# Holding a charged, ridged surface: a small helical binder against a pyridoxal phosphate homeostasis protein

The target is the pyridoxal phosphate homeostasis protein from Synergistales, or possibly one domain of it. The site poses a mixed chemical problem. Target residues L42, V61, M65 and A66 offer modest greasy patches, but basic side chains surround them: R40, R60, K67, K89, R231 and R232. Acidic E43, E44 and E63 are scattered among these. A binder must fill the small greasy patches and also answer the charges, each with the right sign.

The binder is a 75-residue helical minibinder. Its third helix lies along the site, a loop follows that helix, and helices 2 and 4 add contacts at the edges. Every structure and every change in binding described here is computed, not measured.

Target sequence: MVIEVISMNVAKIKERIADAAIKAGRKPEEIKIVAATKTRTLEEMIAVAKSGVYAIGENRVQEAMAKKNSWPEDVRIPWHFIGTLQRNKARKAIDIFDCIQSVNSSTLADTLQRIAKEKNKKLECMVEVNISGEESKQGVDPGDVEALVEHVLNDCDCLKLIGLMGMAPLTEKEFEIRRSFALLRELCSKLEESLQIRLPELSMGMSDDFEYAIMEGSTMVRIGTALFGPRR

Starting binder sequence: QREAVRRYLASPEFRRDVRRLRRRRRRLSRGSGMSREQEFSALVVDVFIAAYRAYGLEFDDDEVFEELLAAIAAA

Predicted starting complex, target first:
């Protein structure tokens, strides 16, 4: 049964999280699992939502909208947007998601603020930072993050900034992966000190590198294929 | 791309896929309390996923997504 496979995979991921957390001197419950549900069926998503993950994470607004419209009311779980958000889809995204992890410009933040204000709504968000070292990758350049964070704090009172998000570079070298995660952690700590704010969430680590992310202080990992198994 | 999607939406394969998935969705949703609107949205998800898995087709663009909705409704 698909449900049994997903439940077993969640348990295996939780064991790997616990092992990595203990090795890092951390409690396993410090790490939240966001299930990356892109291209997964409603039945798979409902099963994973009941298996103890923290949130579901969707990459595409249109797919998420169709899924949300048919979502059972008695299955309560946070919905996070973890893909690239185009400004013209911001209105739909605010109706769907409890958190947008991918804020990467003042223009996007202002668009979200305007719409949230129109709807009399507060929205949790994170700033996506390019920690890969590659200019063509997603996220704000690390040197520009403080200005964007200050903009959100000063000008976007409908947006509750709860942390930073990032993805490691595509590499097999552990030290490069961990250095990128350490960069995000250190940036977060510097912002908390310089701006006198709390940023409790570090969304970093995916199927191939979440143990390294946990060692470097991750609070949210975004797991896809390892939870849902191969396609049939 | 848009042309591949539009060819699929016009194809006999699409109509057969929708009929099969509609029957499956009705079976899965029996006794669930879903409204007709919720069941249609679930069918849209079923078709979206099936097209991606079988043909690598994506419906990210707003215009293409609206075409998908209309095609499913007509099928």
């Amino acid at each position: 049964m698909v449900i049994e496979v997903i439940s077993m995979n969640v348990a295996k991921i939780k064991e790997r999280i616990a092992d990595a957390a203990i090795k890092a001197g951390r409690k396993p419950e410090e790490i939240k699992i966001v299930a990356a549900t892109k291209t997964r069926t409603l039945e798979e998503m409902i099963a994973v939502a009941k298996s103890g993950v923290y949130a579901i994470g969707e990459n595409r607004v249109q797919e998420a909208m169709a899924k949300k419209n048919s979502w059972p009311e008695d299955v309560r779980i946070p919905w996070h947007f973890i893909g690239t958000l185009q400004r013209n889809k911001a209105r739909k995204a605010i109706d769907i998601f409890d958190c947008i992890q991918s804020v990467n410009s003042s223009t996007l933040a202002d668009t979200l603020q305007r719409i949230a204000k129109e709807k009399n709504k507060k929205l949790e968000c994170m700033v996506e930072v390019n920690i890969s070292g590659e200019e063509s990758k997603q996220g704000v350049d690390p040197g520009d993050v403080e200005a964007l964070v200050e903009h959100v704090l000063n000008d976007c009172d409908c947006l509750k900034l709860i942390g930073l998000m990032g993805m490691a570079p595509l590499t097999e070298k552990e030290f490069e992966i961990r250095r990128s995660f350490a960069l995000l952690r250190e940036l977060c700590s510097k912002l908390e000190e310089s701006l006198q704010i709390r940023l409790p969430e570090l969304s970093m680590g995916m199927s191939d590198d979440f143990e390294y992310a946990i060692m470097e202080g991750s609070t949210m990992v975004r797991i896809g294929t390892a939870l849902f198994g191969p396609r049939r | 791309q848009r042309e591949a999607v539009r060819r699929y939406l016009a194809s006999p394969e699409f109509r057969r896929d929708v009929r099969r998935l509609r029957r499956r969705r009705r079976r899965l949703s029996r006794g669930s309390g879903m409204s007709r609107e919720q069941e249609f949205s679930a069918l849209v998800v079923d078709v979206f996923i099936a097209a991606y898995r079988a043909y690598g087709l994506e419906f990210d663009d707003d215009e293409v997504f609206e075409e998908l909705l209309a095609a499913i409704a007509a099928a």

The starting design is the first baseline. Each mutant is compared with the baseline of the moment, and replaces it only if it is predicted to bind better.

## S41V and Y52L

This mutant carries two changes on helix 3: S to V at position 41 and Y to L at position 52. In the baseline, S41 rests against target N69, while Y52 lies against target T39 and R231.

Swapped into the baseline, the pair is predicted to impair binding badly, so the baseline stays. The modelled complex no longer settles into a trustworthy arrangement, so no new contacts can be read. One inference is that leucine, with neither a ring nor a polar group, has little to offer T39 and R231. The two changes are not separated, though.

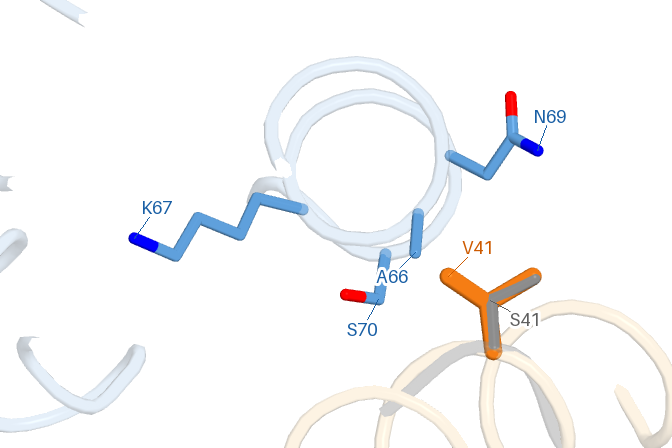
S41V, laid onto the earlier design's pose near target A66, K67, N69 and S70, with the old side chain in gray, the new one in orange and the target's residues in blue. In every panel, a dashed line is a polar contact in that particular model; the text follows the consensus of the predictions, so the two can differ.

## A42F

The change is A to F at position 42, on helix 3. The small alanine only grazes target L42 and S70.

The predicted effect of A42F is strongly unfavorable for binding, and the baseline is kept. Again the model gives no reliable placement of the binder. Phenylalanine is far larger than alanine, so the likely reason is that this close-set spot has no room for a ring.

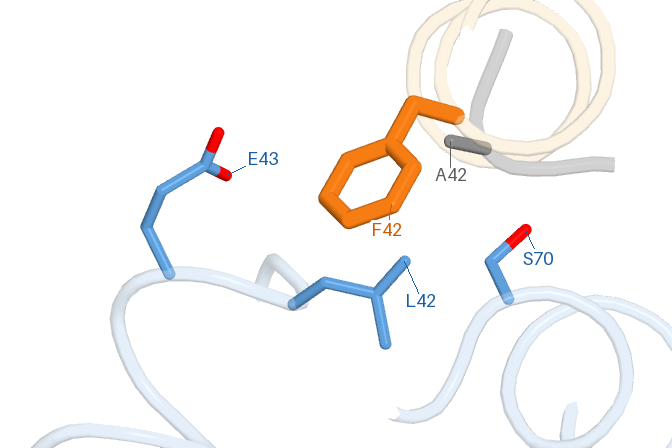
A42F beside target L42, E43 and S70.

## L28Y, E58D, F59L and F65L

Four changes arrive together: L to Y at position 28 on helix 2, E to D at position 58 and F to L at position 59 in the loop, and F to L at position 65 on helix 4. In the baseline, L28 lightly meets target E43, E58 forms a salt bridge with target R60, F59 brushes target Q62, and F65 lies flat against Q62.

The four-change mutant shows much reduced binding in the prediction, and the baseline stands. With no dependable pose, its contacts cannot be compared. Two aromatic rings disappear at once, which may matter, but nothing here assigns the loss to any one change.

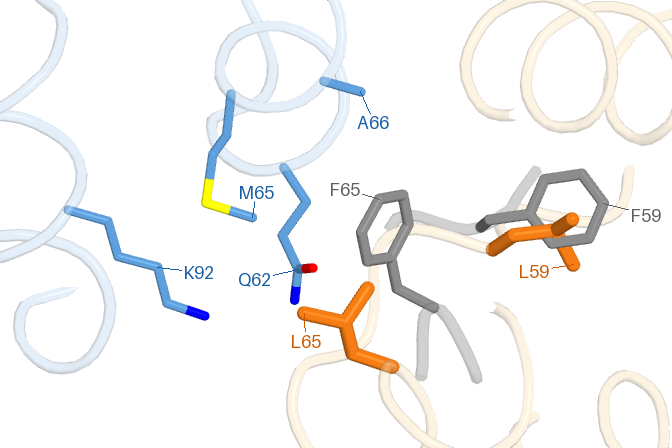
F65L and F59L near target Q62, M65, A66 and K92.

## V45I

The change is V to I at position 45, in the middle of helix 3. V45 sits against target L42 and A66 and the chain of K67.

The binder's predicted hold on the target becomes much looser, and the baseline is unchanged. The arrangement is again too uncertain to read. Isoleucine is just as greasy as valine and only one carbon larger, so the inference is about size: the pocket may already be full.

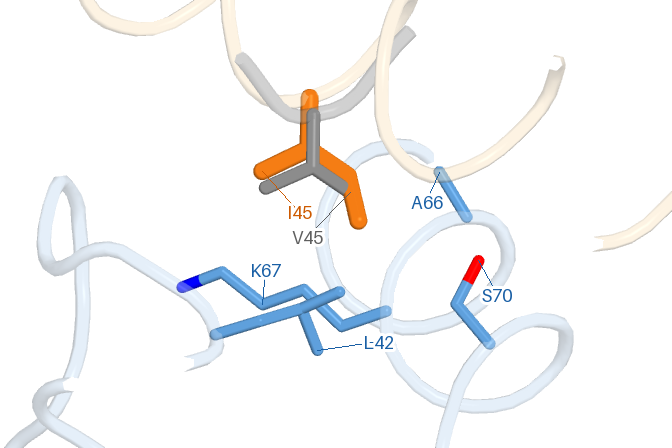
V45I against target L42, A66, K67 and S70.

## R53N

The change is R to N at position 53, on helix 3. R53 has a mixed position: it forms a salt bridge with target E44 but also sits near target R40, which carries the same charge.

Swapped into the baseline, R53N is predicted to impair binding, and R53 is retained. N53 makes only slight contact with target R231 and R232, and V45 loses its contact with target L42. Asparagine has no charge, so the salt bridge to E44 is gone, and nothing of similar strength appears in its place.

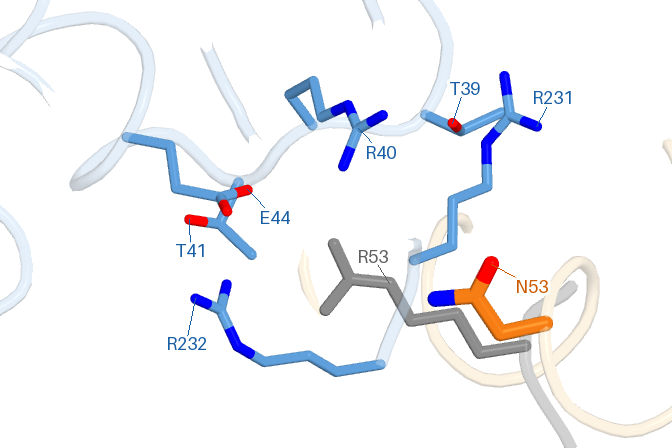
R53N among target T39, R40, T41, E44, R231 and R232.

## Y52D

The change is Y to D at position 52, on helix 3, where the tyrosine lies against target T39 and R231.

The predicted effect of Y52D is favorable for binding, and this mutant becomes the new baseline. D52 forms a salt bridge with target R60. Nearby, F48 now also touches R60, I49 reaches target T41, and D62 forms a salt bridge with target K92. The simplest inference is charge: an acid suits a neighborhood rich in arginine.

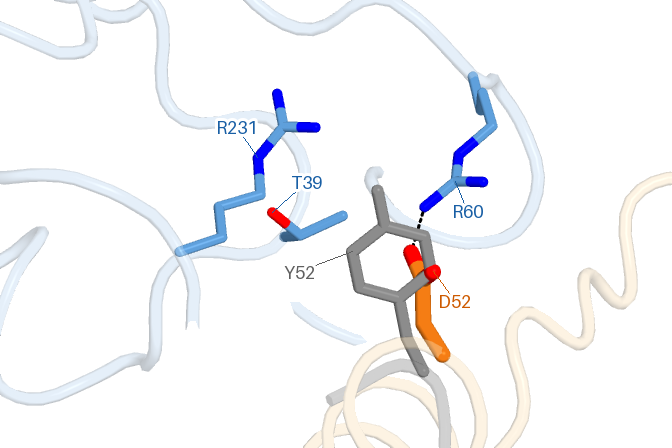
Y52D with target T39, R60 and R231.

## F48M

The change is F to M at position 48, on helix 3. In the new baseline, F48 touches target R60 and E63.

The F48M mutant shows improved binding in the prediction, and it is carried forward. M48 keeps E63 but gives up R60. Meanwhile the side chain of D60, in the loop, gains hydrogen bonds to the backbone of target V61 and Q62 and a salt bridge with target K89. A flexible methionine may make room for these loop contacts, though the contacts show only that the two events coincide.

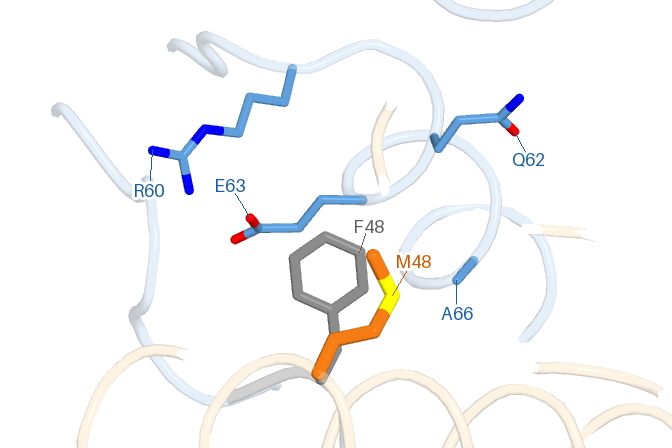
F48M near target R60, Q62, E63 and A66.

## I49V

The change is I to V at position 49, on helix 3. I49 rests against target T39, R40 and T41.

The binder's hold on the target is predicted to be neither tighter nor looser, so the baseline keeps I49. V49 meets the same three residues. D60 exchanges its bonds to V61, Q62 and K89 for a salt bridge with R60, and D52 now touches T39. Both side chains are greasy and branched, which fits the even result.

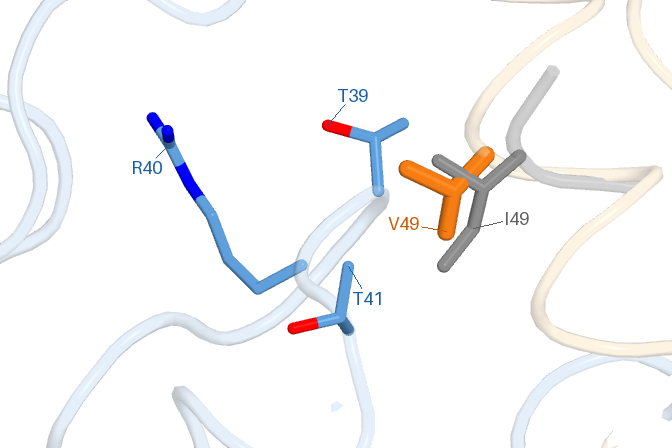
I49V against target T39, R40 and T41.

## R53N, on the F48M baseline

The same change, R to N at position 53, is tried on a different background. Here R53 still pairs with target E44 and still sits near R40, and its side chain also forms a hydrogen bond to the backbone of T39.

Swapped into the baseline, R53N is again predicted to impair binding, so R53 stays. N53 now only rests against target R232. As before, a charged partner for E44 is lost without a clear replacement.

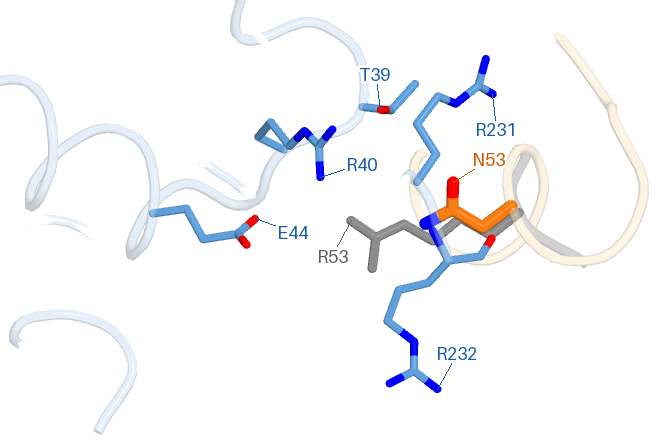
R53N with target T39, R40, E44, R231 and R232.

## F59Y and D60A

Two neighboring loop residues change: F to Y at position 59 and D to A at position 60. F59 only skims target Q62. D60 does much more. Its side chain bonds to the backbone of V61 and Q62, pairs with K89 and touches R60, while its own backbone bonds to K89.

The predicted effect of the pair is unfavorable for binding, and the baseline holds. Y59 still just skims Q62. A60 keeps only the backbone bond to K89, because alanine has no acid group to make the others. That loss is the likelier cause, although the changes were not tested apart.

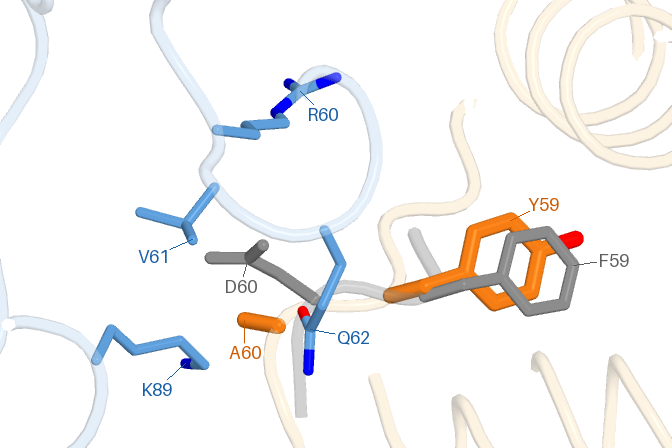
D60A and F59Y near target R60, V61, Q62 and K89.

## I49V and E58D

Two changes are combined: I to V at position 49, already seen alone, and E to D at position 58 in the loop. I49 lies against target T39, R40 and T41, and E58 touches and forms a salt bridge with target R60.

The double mutant shows improved binding in the prediction and becomes the baseline. Both positions keep the same target partners. D52 gains contact with T39, and D60 trades its salt bridge with K89 for plain contact. I49V alone made no difference, so the gain depends on E58D, alone or in combination. The contacts do not explain why the shorter acid helps.

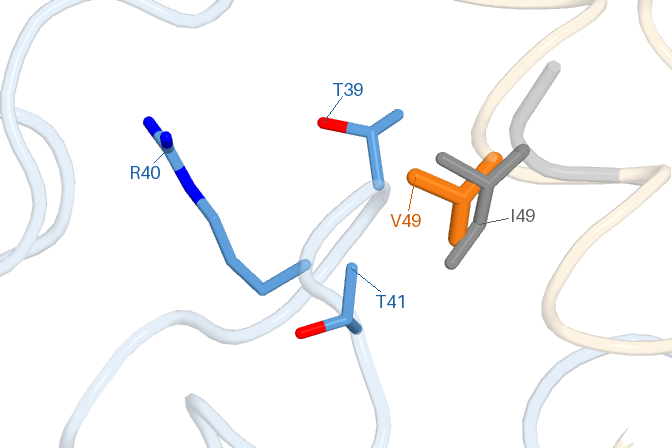
I49V beside target T39, R40 and T41.

## R53N, on the I49V and E58D baseline

R to N at position 53 returns. R53 now pairs with target E44, touches R231, and bonds through its side chain to the backbone of T39 and R231, with R40 still close by.

The binder's predicted hold is neither tighter nor looser, and the baseline keeps R53. N53 forms a hydrogen bond with R231 and touches R232, while D52 gains a salt bridge with R231. V49 loses T41. These new polar contacts may make up for the lost pairing with E44, which went unreplaced on the earlier backgrounds.

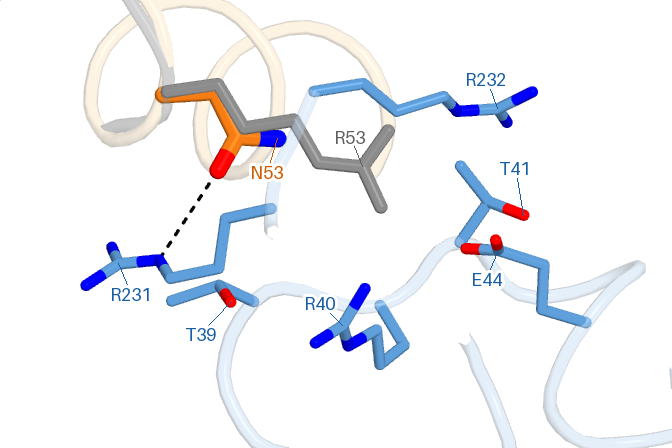
R53N among target T39, R40, T41, E44, R231 and R232.

## Q38A and R53L

Two helix 3 changes come together: Q to A at position 38 and R to L at position 53. Q38 lightly meets target N69 and S70, and R53 has the contacts just described.

Swapped into the baseline, the pair is predicted to impair binding severely, so neither change is kept. A38 still lightly meets N69 and S70. L53 lies against R231 and R232 but makes no polar bond, even though D52 gains a salt bridge with R231. A greasy side chain between two arginines is a plausible weakness, but Q38A may share the blame.

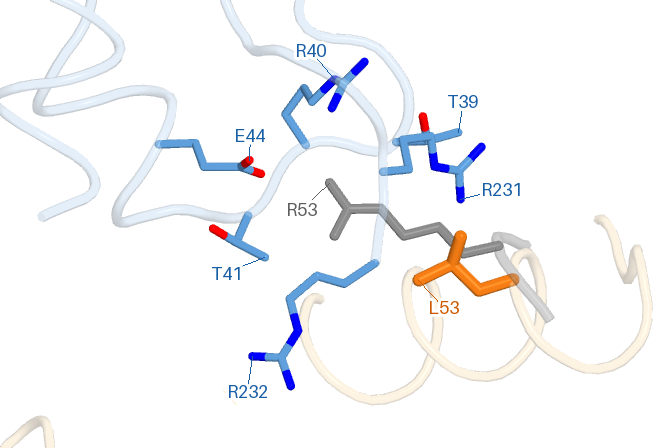
R53L near target T39, R40, T41, E44, R231 and R232.

## R25L, L28M, R53N and F65M

Four changes are made: R to L at position 25 and L to M at position 28 on helix 2, R to N at position 53 on helix 3, and F to M at position 65 on helix 4. R25 forms a salt bridge with target E43, which L28 also grazes. R53 holds E44, T39 and R231. F65 lies against target Q62 and M65.

The predicted effect is strongly unfavorable for binding, and the baseline remains. L25 has no lasting contact, though the binder's R24 steps in to pair with E43, and M28 now touches E43. N53 keeps a bond to R231, and the new methionine at 65 keeps only Q62. R53N alone was neutral on this baseline, so suspicion falls on the other three or on the combination.

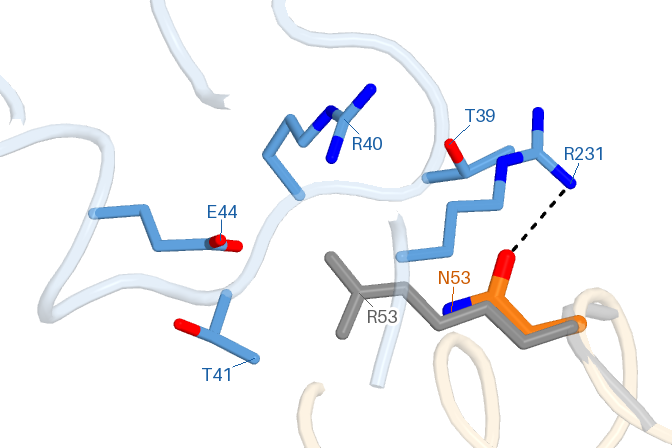
R53N with target T39, R40, T41, E44 and R231.

## A51G

The change is A to G at position 51, on helix 3. A51 has no lasting contact with the target.

The A51G mutant shows unchanged binding in the prediction, and the baseline keeps alanine. G51 does not touch the target either, which is consistent with the flat result.

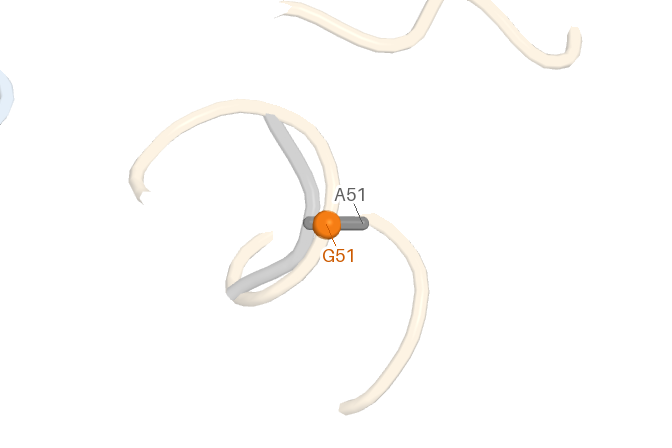
A51G, with no target residue close enough to be drawn.

## D58V

The change is D to V at position 58, in the loop. D58 touches target R60 and forms a salt bridge with it.

The binder's hold on the target is predicted to be looser, so D58 stays. V58 still touches R60, but valine has no charge to pair with it. D60 also loses its side-chain bonds to the backbone of V61 and Q62 and its contact with K89. The lost charge is the most direct reason.

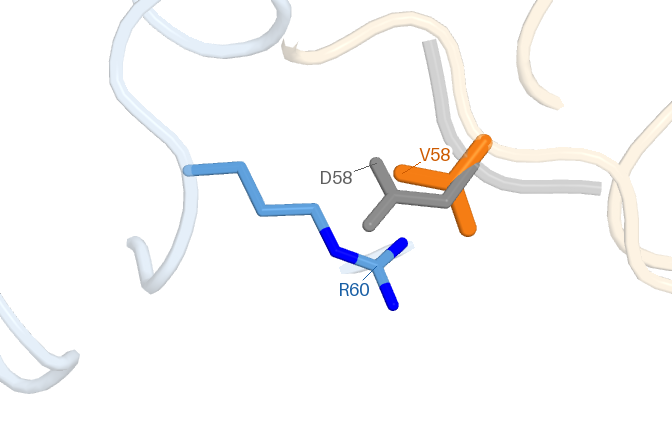
D58V beside target R60.

## S41Y, A51G, R53N and A54V

Four helix 3 changes are combined: S to Y at position 41, A to G at position 51, R to N at position 53, and A to V at position 54. S41 touches target N69, A51 and A54 touch nothing lasting, and R53 holds E44, T39 and R231.

Swapped into the baseline, the set is predicted to boost binding, and all four changes are carried forward. Y41 spreads over target M65, A66 and N69. N53 bonds to R231 and to the backbone of T39 and touches R232, while G51 and V54 remain out of contact. M48 gains Q62, and D60 regains its salt bridge with K89 but loses its backbone's bond to it. A51G and R53N were each neutral alone on this baseline. The larger, aromatic Y41 is therefore a reasonable candidate for the gain, but it was never tested by itself.

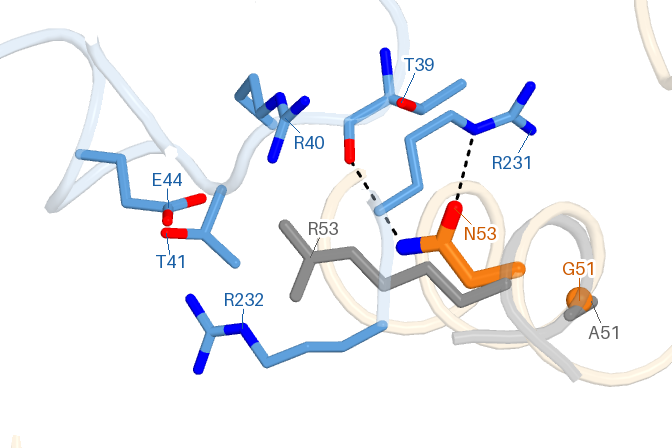
R53N and A51G near target T39, R40, T41, E44, R231 and R232.

## The final design

This last mutant is the overall best, predicted to bind far better than the starting design. It combines S41Y, F48M, I49V, A51G, Y52D, R53N, A54V and E58D.

Final binder sequence: QREAVRRYLASPEFRRDVRRLRRRRRRLSRGSGMSREQEFYALVVDVMVAGDNVYGLDFDDDEVFEELLAAIAAA

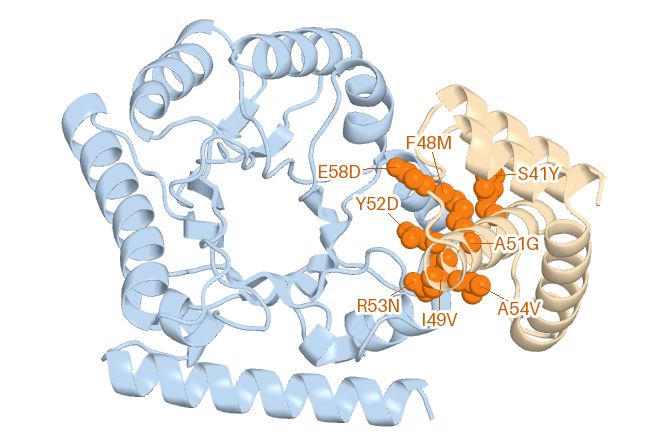
The whole final complex, with the target in pale blue, the binder in pale orange and the side chains that differ from the start as orange spheres.

## What this target wants from a binder

The predictions favor acids facing the target's basic residues. D52 pairs with R60 and R231, D58 with R60, and D60 with K89 while also bonding to the backbone of V61 and Q62. Removing the charge at 58 weakens the predicted binding, as does removing it at 60 alongside F59Y. On the opposite side, R25 answers the acidic E43. Its loss was seen only within a failing group, so its own weight is uncertain.

Along the middle of helix 3, the greasy contacts need careful sizing. Position 45 favors valine over isoleucine, and position 42 favors alanine over phenylalanine. Position 48 favors methionine over phenylalanine, while position 49 accepts valine or isoleucine. Tyrosine at 41 covers M65 and A66 well, but its benefit is inferred from a group of changes. F65 rests against Q62 and M65, and both of its replacements appeared only in failing groups.

Position 53 depends on its surroundings. Asparagine costs binding on the earlier backgrounds and is tolerated later, once it can bond with R231. Leucine there appeared only in a failing pair.

What to avoid, then, is extra bulk where helix 3 sits close to the target, and uncharged side chains where an acid meets R60 or K89.